# Nanobody variants against PilT

The target is twitching motility protein PilT.

Target sequence: MRLLLDTHAALWWMNADKRLSAPARKAIASLENERTLSIAAAWEMAVKSSLGRLKLPLPFGSFLAEHLPQSRIAVIAITIRDLARVEMLPFHHRDPFDRLMAAQALERSLTVVSADPIFEQYGVDRVW

Starting nanobody, numbered sequentially like the target: EVQLVESGGGLVQAGGSLRLSCVASGIIYPDDSRAWYRQPPGNERDWVATINAFGTFYADSVKGRFTVSRDNAKNTLYLQMNSLEPEDTATYYCWDKENAIWGQGTLVTVSS

Modelled complex:
């Protein structure tokens, strides 16, 4: 499977947090699967850290520089094609990070790792 | 850490109203994304309404009849349900996106 980790799934994996579900943990740990993180999810982490709502053991940049290679997680960029798809998504909510991740998953046929069932409303495959 | 408890469900006749409450314990921020879902008997859990930093949003089946709101001083999410129909019969669940947790649900039964 080609996985796209949402913000929470990525953080919980990198911090070995028990809130990550057993199926999500198994999927992320599998060497047969590819792991990706949207640059939009990284941006959401930075925003939450800046607001004091996300506590990291290192400054944000150092935290990702250390953990992404260790977890074999590749970061995917935002393209104009992704943004064009965001424009066409139905309005189930207006969370810009989730809508962009849904668009990227659809464009690249990725399976989202997320506790949030809203991704299924966008027609995205979800593991949790 | 964070827990959600729904209340306010019950039996109501078609055309009636109910107000559901979801009280959150723990640390909750004013602009956190919170939602209501419902699970009709024998069916999958369906999205009903969301409140977040960008506003309120509703499934087409409930627009104009249901209103989601919150009282941040009480850490409480509300769902005002008006003009209830038998198709609204379901267990209603509160969802907190930031902590990825569900409440235990509250049953709403709409009789004709």
């Amino acid at each position: 499977m080609r996985l796209l980790l949402d913000t929470h799934a990525a953080l919980w994996w990198m911090n070995a947090d028990k809130r990550l579900s057993a199926p999500a943990r198994k999927a992320i740990a599998s060497l047969e699967n590819e792991r990706t993180l949207s640059i939009a999810a990284a941006w959401e982490m930075a925003v939450k850290s800046s607001l004091g709502r996300l506590k990291l053991p290192l400054p944000f940049g150092s935290f990702l520089a250390e953990h992404l290679p260790q977890s074999r997680i590749a970061v995917i960029a935002i393209t104009i094609r992704d943004l064009a798809r965001v424009e066409m998504l139905p309005f189930h909510h207006r969370d810009p990070f989730d809508r962009l991740m849904a668009a990227q998953a659809l464009e690249r046929s990725l399976t989202v790792v997320s506790a949030d069932p809203i991704f299924e409303q966008y027609g995205v495959d979800r593991v949790w | 850490e964070v827990q959600l408890v729904e209340s306010g469900g019950g039996l109501v006749q078609a055309g009636g109203s109910l107000r559901l409450s979801c009280v959150a314990s723990g640390i909750i921020y004013p602009d956190d994304s919170r939602a209501w879902y419902r699970q009709p008997p024998g069916n999958e859990r369906d999205w009903v309404a969301t409140i977040n930093a960008f506003g309120t949003f509703y499934a087409d089946s409930v627009k104009g009849r249901f209103t989601v709101s919150r009282d941040n001083a009480k850490n409480t999410l509300y769902l005002q349900m008006n003009s209830l129909e038998p198709e609204d019969t379901a267990t209603y669940y509160c969802w907190d996106k930031e902590n990825a947790i569900w409440g235990q649900g509250t049953l709403v039964t709409v009789s004709s």

All structures and binding effects here are computed, not measured.

## D31Y

Problem: Following D31Y, how does predicted binding compare with the starting design's?

Solution: It is worse. The binder's Asp31, in CDR1, forms a salt bridge with target Arg53, which neutral tyrosine cannot do. The variant has no reliable pose, so this explanation is an inference.

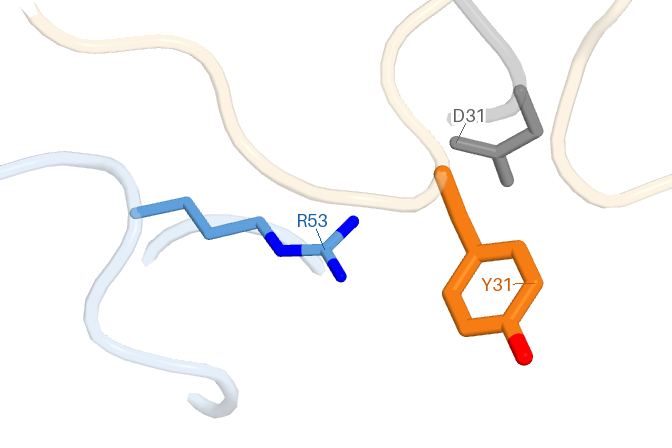
D31Y near target Arg53, with the old side chain gray, the new orange and target residues blue. Dashes in these pictures mark polar contacts in a single prediction; the text counts only contacts that most of the models share.

## Y29F+D31Y+E98D

Problem: Suppose Y29F+D31Y+E98D is introduced. What happens to predicted binding?

Solution: It drops sharply. Originally, the binder's Tyr29 and Asp31 engage target Arg53, while its CDR3 Glu98 pairs with target Lys48 and makes a backbone hydrogen bond to target His8. Shorter aspartate may lack the reach, but no dependable pose shows this.

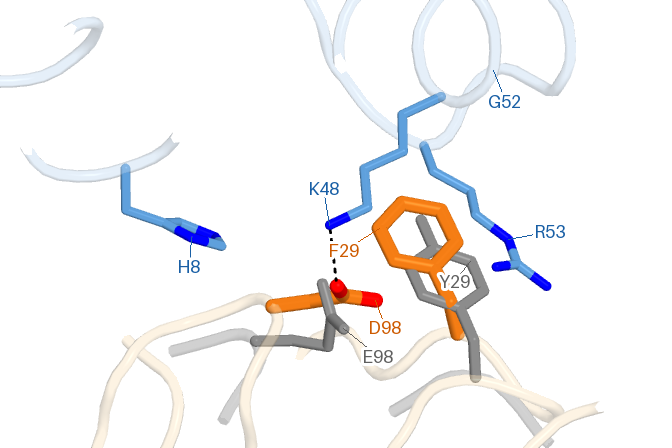
E98D and Y29F with target His8, Lys48, Gly52 and Arg53.

## S33R+F54Q+F57Y

Problem: Could S33R+F54Q+F57Y cost the binder some of its predicted grip?

Solution: No, the grip tightens. In CDR1, Arg33 replaces a serine without steady contacts, packing against target His93 and bridging target Asp98 and Asp116. In CDR2, Gln54 keeps phenylalanine's contact with target Arg94 but loses Asp95 and Pro96. The binder's Tyr57 retains packing along target His92 to Arg94, adds Phe91 and hydrogen-bonds to Arg94. No substitution earns individual credit, and all three enter the running best.

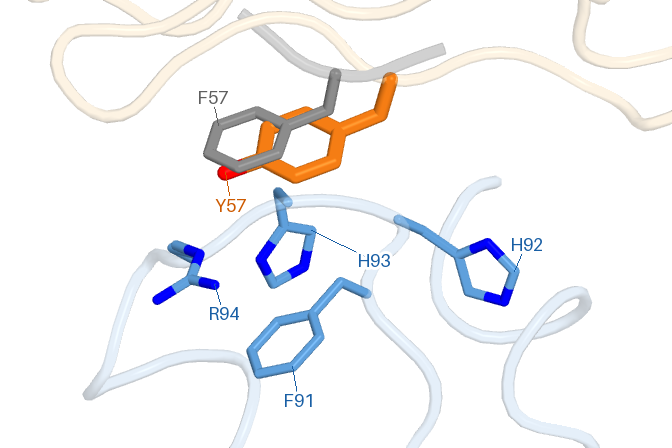
F57Y beside target Phe91, His92, His93 and Arg94.

## Y29V

Problem: Consider Y29V. Does it raise, lower or preserve predicted binding?

Solution: It lowers it. The binder's Tyr29 rests against target Arg53, whereas valine makes no lasting contact, probably because it is too short.

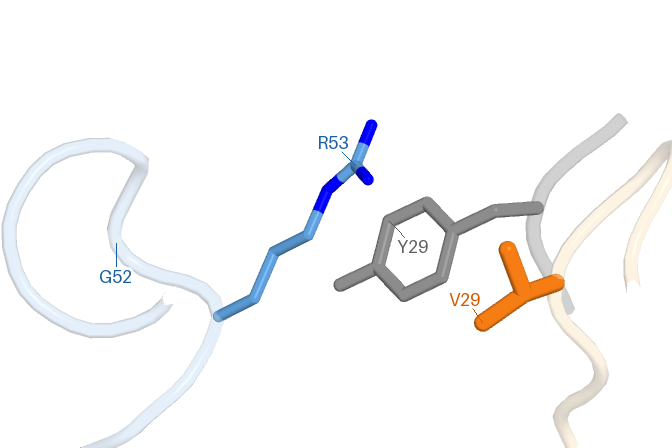
Y29V near target Gly52 and Arg53.

## Y29H+R33G+Y57F

Problem: Is Y29H+R33G+Y57F predicted to strengthen or weaken the complex?

Solution: It weakens it. The binder's His29 still meets target Arg53, but Gly33 forfeits arginine's contacts and Phe57 cannot hydrogen-bond to target Arg94. New salt bridges from binder Asp32 to target Lys48 and Arg53 apparently fail to compensate, and also bring it near the like-charged target Glu44.

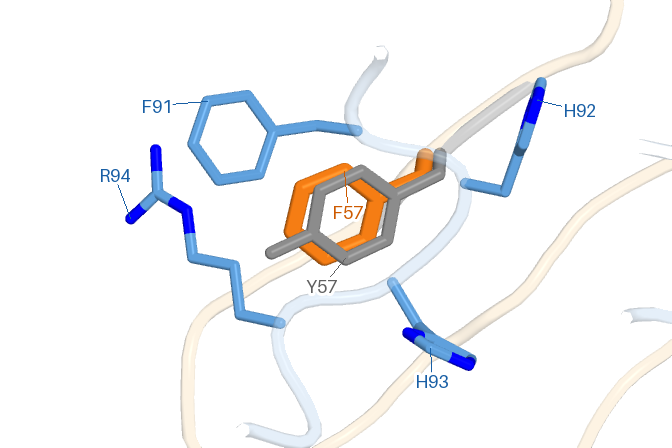
Y57F against target Phe91 through Arg94.

## Y29L+R33N+Y57N

Problem: Determine whether Y29L+R33N+Y57N retains, exceeds or falls short of the running best's predicted binding.

Solution: It falls short. The binder's Leu29 keeps contact with target Arg53, and its Asn57 hydrogen-bonds to target Arg94 and the Phe91 backbone. Neutral Asn33, however, only grazes the target, so arginine's lost salt bridges are a plausible cause.

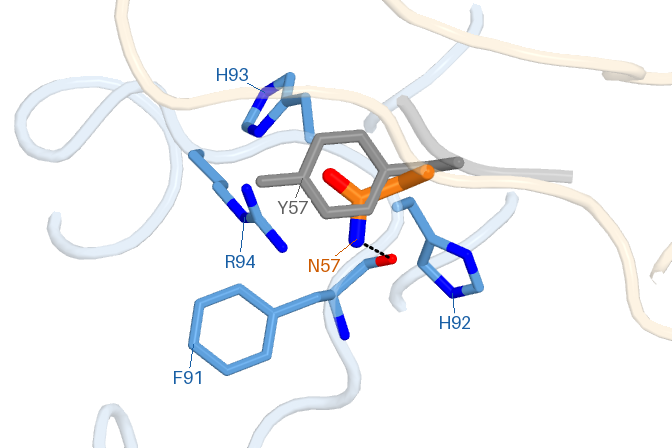
Y57N alongside target Phe91 through Arg94.

## R33S+Y57F+E98D

Problem: After R33S+Y57F+E98D, how does predicted binding compare with the running best's?

Solution: It is much worse. The binder loses Arg33's charge and Tyr57's hydroxyl, and shortens the acid that pairs with target Lys48. With no trustworthy pose, the contributions cannot be separated.

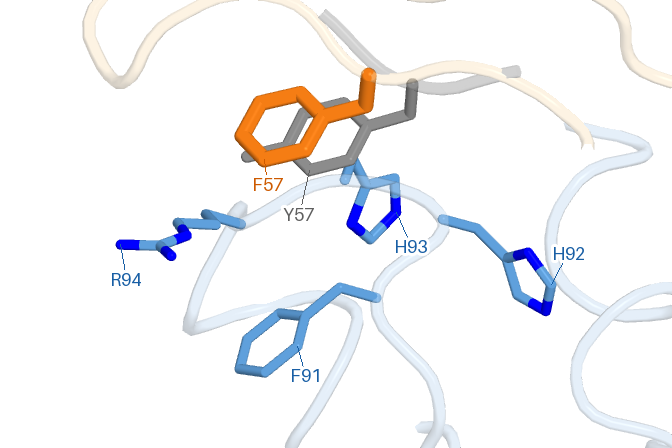
Y57F near target Phe91 through Arg94.

## R34M

Problem: What happens to predicted binding with R34M?

Solution: It stays about level. Neither arginine nor methionine at this CDR1 position touches the target steadily, which probably explains the indifference. The substitution is not kept.

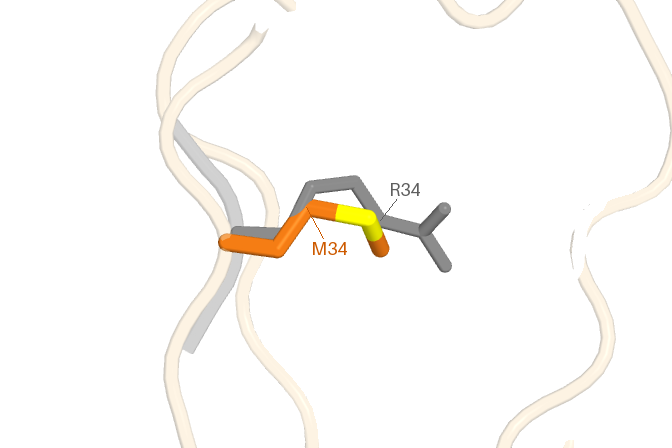
R34M, with no target residue close enough to draw.

## Y29W+D31S+K97R

Problem: Could Y29W+D31S+K97R loosen the predicted grip?

Solution: Yes, greatly. The binder's Tyr29 and Asp31, both partners of target Arg53, change along with its CDR3 Lys97, which pairs with target Asp98. Arginine conserves charge but is bulkier. The pose is too uncertain to say which change matters.

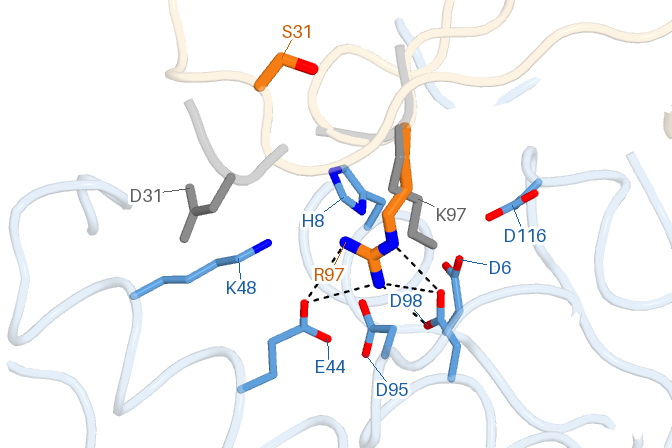
K97R and D31S with target residues including Glu44, Lys48, Asp95 and Asp98.

## Y29P+D31G+K97R

Problem: Does Y29P+D31G+K97R raise, lower or preserve predicted binding?

Solution: It lowers it steeply. The binder loses both side chains that hold target Arg53, and proline and glycine may also reshape CDR1. No credible pose emerges, and K97R's own effect remains unknown.

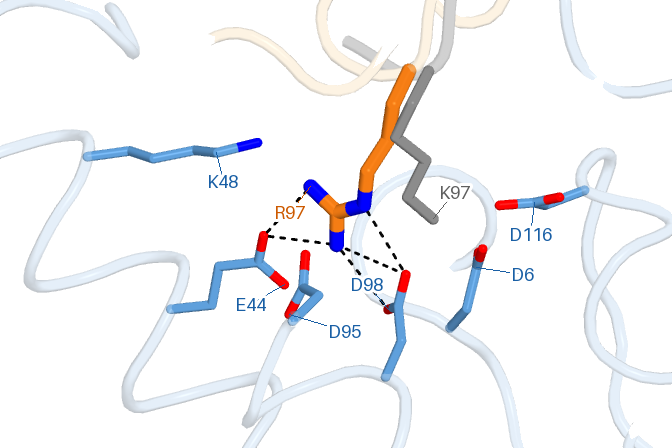
K97R among target residues including Glu44, Asp95, Asp98 and Asp116.

## E98Q

Problem: Does E98Q strengthen or weaken the modelled complex?

Solution: It weakens it greatly, leaving no reliable pose. Glutamine is about the size of the binder's Glu98 but uncharged, which suggests that the salt bridge to target Lys48 matters.

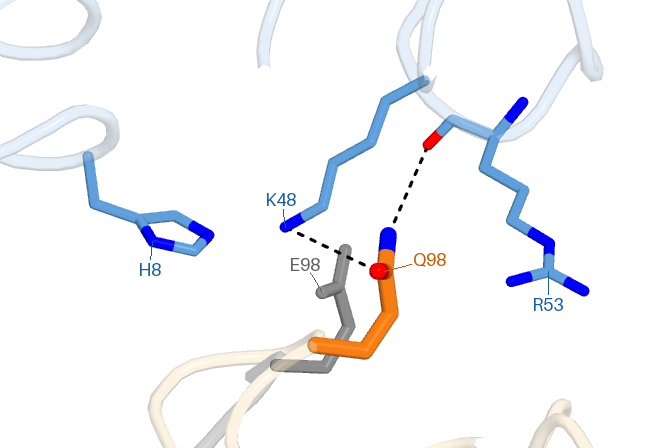
E98Q near target His8, Lys48 and Arg53.

## E98K

Problem: Does E98K retain, exceed or fall short of the running best's predicted binding?

Solution: It falls far short. Lysine replaces the binder's acidic partner for target Lys48 with a like charge. Repulsion is plausible, though the pose is unresolved and removing the charge already does comparable harm.

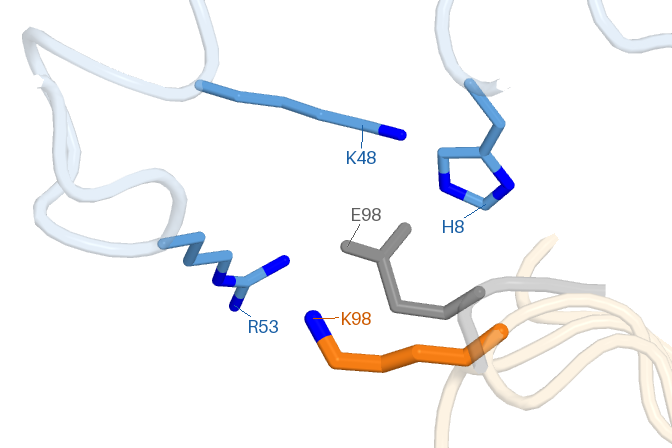
E98K beside target His8, Lys48 and Arg53.

## Y29R+D31M+Y57R

Problem: Following Y29R+D31M+Y57R, how does predicted binding compare with the running best's?

Solution: It is far worse. Arginines replace the binder tyrosines that lie against target Arg53 and Arg94, and methionine removes the acid paired with Arg53. Like charges may repel, but no dependable pose confirms it.

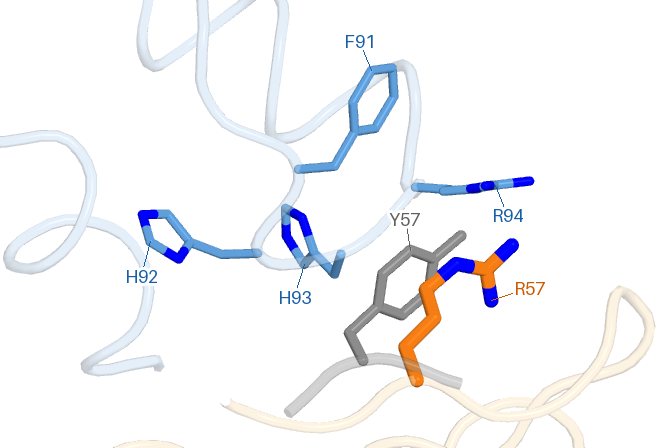
Y57R near target Phe91 through Arg94.

## R33S+N52K+Y57D

Problem: Suppose R33S+N52K+Y57D is introduced. How does predicted binding respond?

Solution: It decreases. In CDR2, Lys52 turns a glancing contact into a hydrogen bond with the target's Arg94 backbone. The binder's Asp57 gains a salt bridge to Arg94 but gives up packing on target Phe91 to His93. Its Ser33 loses arginine's contacts, and its Gln54 leaves Arg94. These losses seem to outweigh the gains.

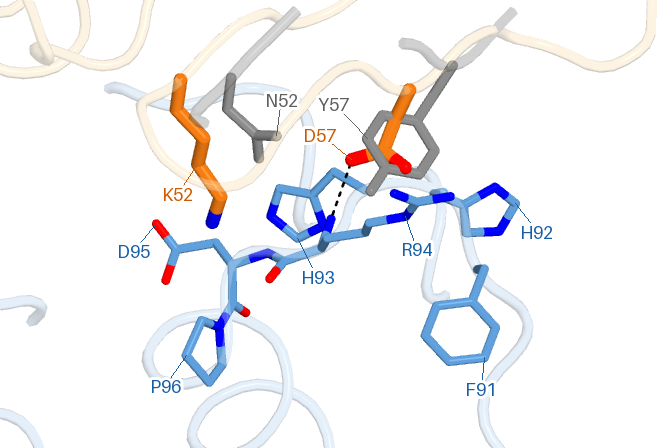
Y57D and N52K along target Phe91 through Pro96.

## R33K

Problem: Could R33K cost the binder some predicted grip?

Solution: Yes, the grip loosens. The binder's Lys33 still bridges target Asp98 and Asp116 and even hydrogen-bonds to His93, so its own contacts do not explain the result. Binder Tyr57, however, loses its contact with target Phe91 and its hydrogen bond to Arg94. Arginine's broader tip may position the interface better.

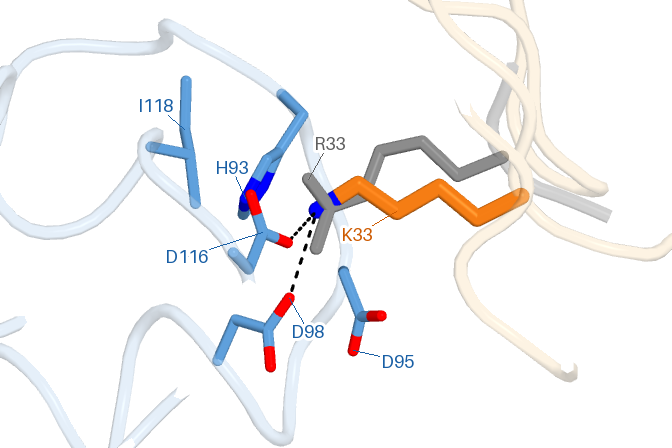
R33K with target His93, Asp95, Asp98, Asp116 and Ile118.

## Y57E

Problem: Consider Y57E. Does it raise, lower or preserve predicted binding?

Solution: It raises it greatly. The binder's Glu57 keeps tyrosine's packing along target Phe91 to Arg94 and exchanges the hydrogen bond to Arg94 for a salt bridge. Glutamate appears to combine suitable charge with reach that aspartate lacks. Binder Arg33 also gains target Asp95, binder Thr50 meets target His93, and binder Asn52 hydrogen-bonds to the Arg94 backbone. This variant becomes the running best.

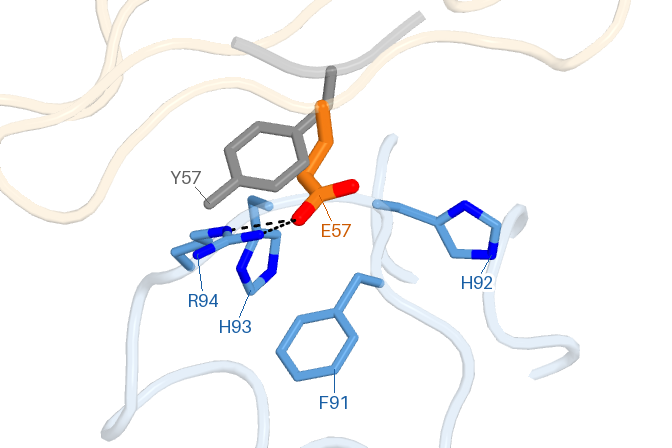
Y57E against target Phe91, His92, His93 and Arg94.

## R33E

Problem: Is R33E expected to strengthen or weaken the complex?

Solution: It weakens it severely. The binder's Arg33 bridges target Asp95, Asp98 and Asp116, whereas glutamate puts a negative charge among them, presumably causing repulsion. Binder Asn52 also loses target Arg94, and binder Lys97 loses target Glu44.

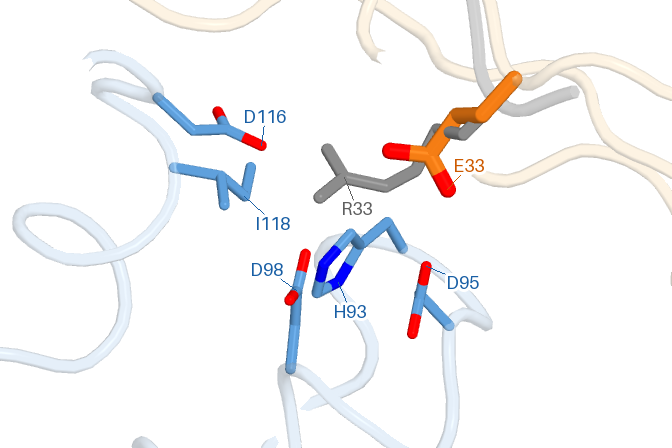
R33E near target His93, Asp95, Asp98 and Asp116.

## K97Y

Problem: Determine whether K97Y retains, exceeds or falls short of the running best's predicted binding.

Solution: It falls far short. Despite sitting near target Lys48, the binder's Lys97 now pairs with target Glu44, Asp95 and Asp98. A neutral ring probably suits this acidic cluster poorly, although the variant's pose is undetermined.

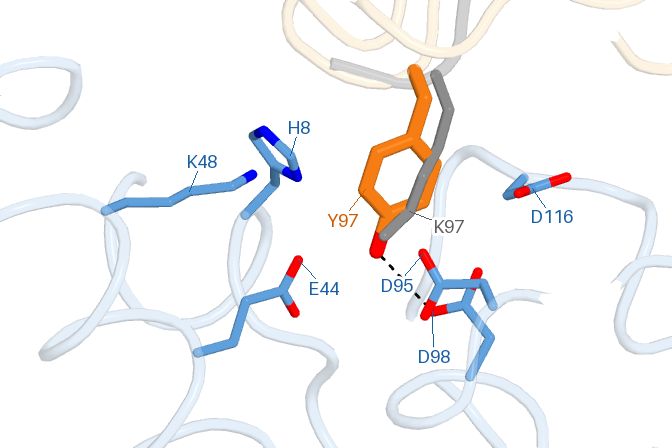
K97Y among target residues including Glu44, Lys48, Asp95 and Asp98.

## D32G+R33S+N52T

Problem: After D32G+R33S+N52T, how does predicted binding compare with the running best's?

Solution: It is much worse. The binder's Gly32 loses only a faint contact with target Arg53, but Ser33 abandons the target's aspartates and Thr52 loses the hydrogen bond to its Arg94 backbone. The lost salt bridges are a likely contributor, though no substitution is isolated.

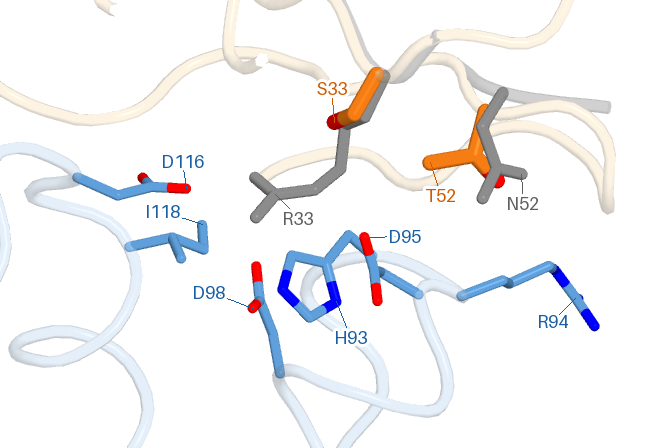
R33S and N52T with target residues including His93, Arg94, Asp95, Asp98 and Asp116.

## What the predictions favor

The best design overall carries S33R+F54Q+F57E. It is predicted to bind far better than the start, with a confidently modelled interface.

Final sequence: EVQLVESGGGLVQAGGSLRLSCVASGIIYPDDRRAWYRQPPGNERDWVATINAQGTEYADSVKGRFTVSRDNAKNTLYLQMNSLEPEDTATYYCWDKENAIWGQGTLVTVSS

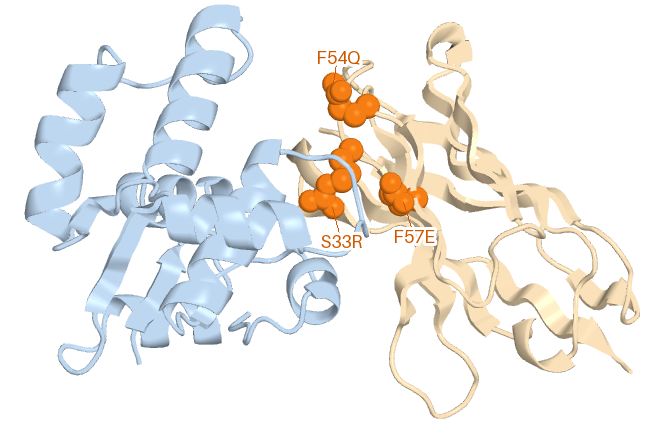
The final complex, with the target pale blue, the binder pale orange and side chains differing from the start as orange spheres.

The predictions favor matching the target's charges patch by patch. Its acidic cluster of Glu44, Asp95, Asp98 and Asp116 suits arginine at binder position 33 and lysine at 97. Its Arg94 suits glutamate at binder position 57, long enough to pack along the loop too, with Asn52 bonding to the backbone. Target Lys48 favors binder Glu98, and target Arg53 favors binder Asp31 with a sizeable side chain such as Tyr29.

The binder's Tyr37, Trp47, Trp95, Ala100 and Trp102 supply packing but are never varied, and its Gln54 is never tested alone. The models argue against neutralizing or reversing the paired charges, shrinking Tyr29 to valine, or assuming that lysine can stand in for Arg33.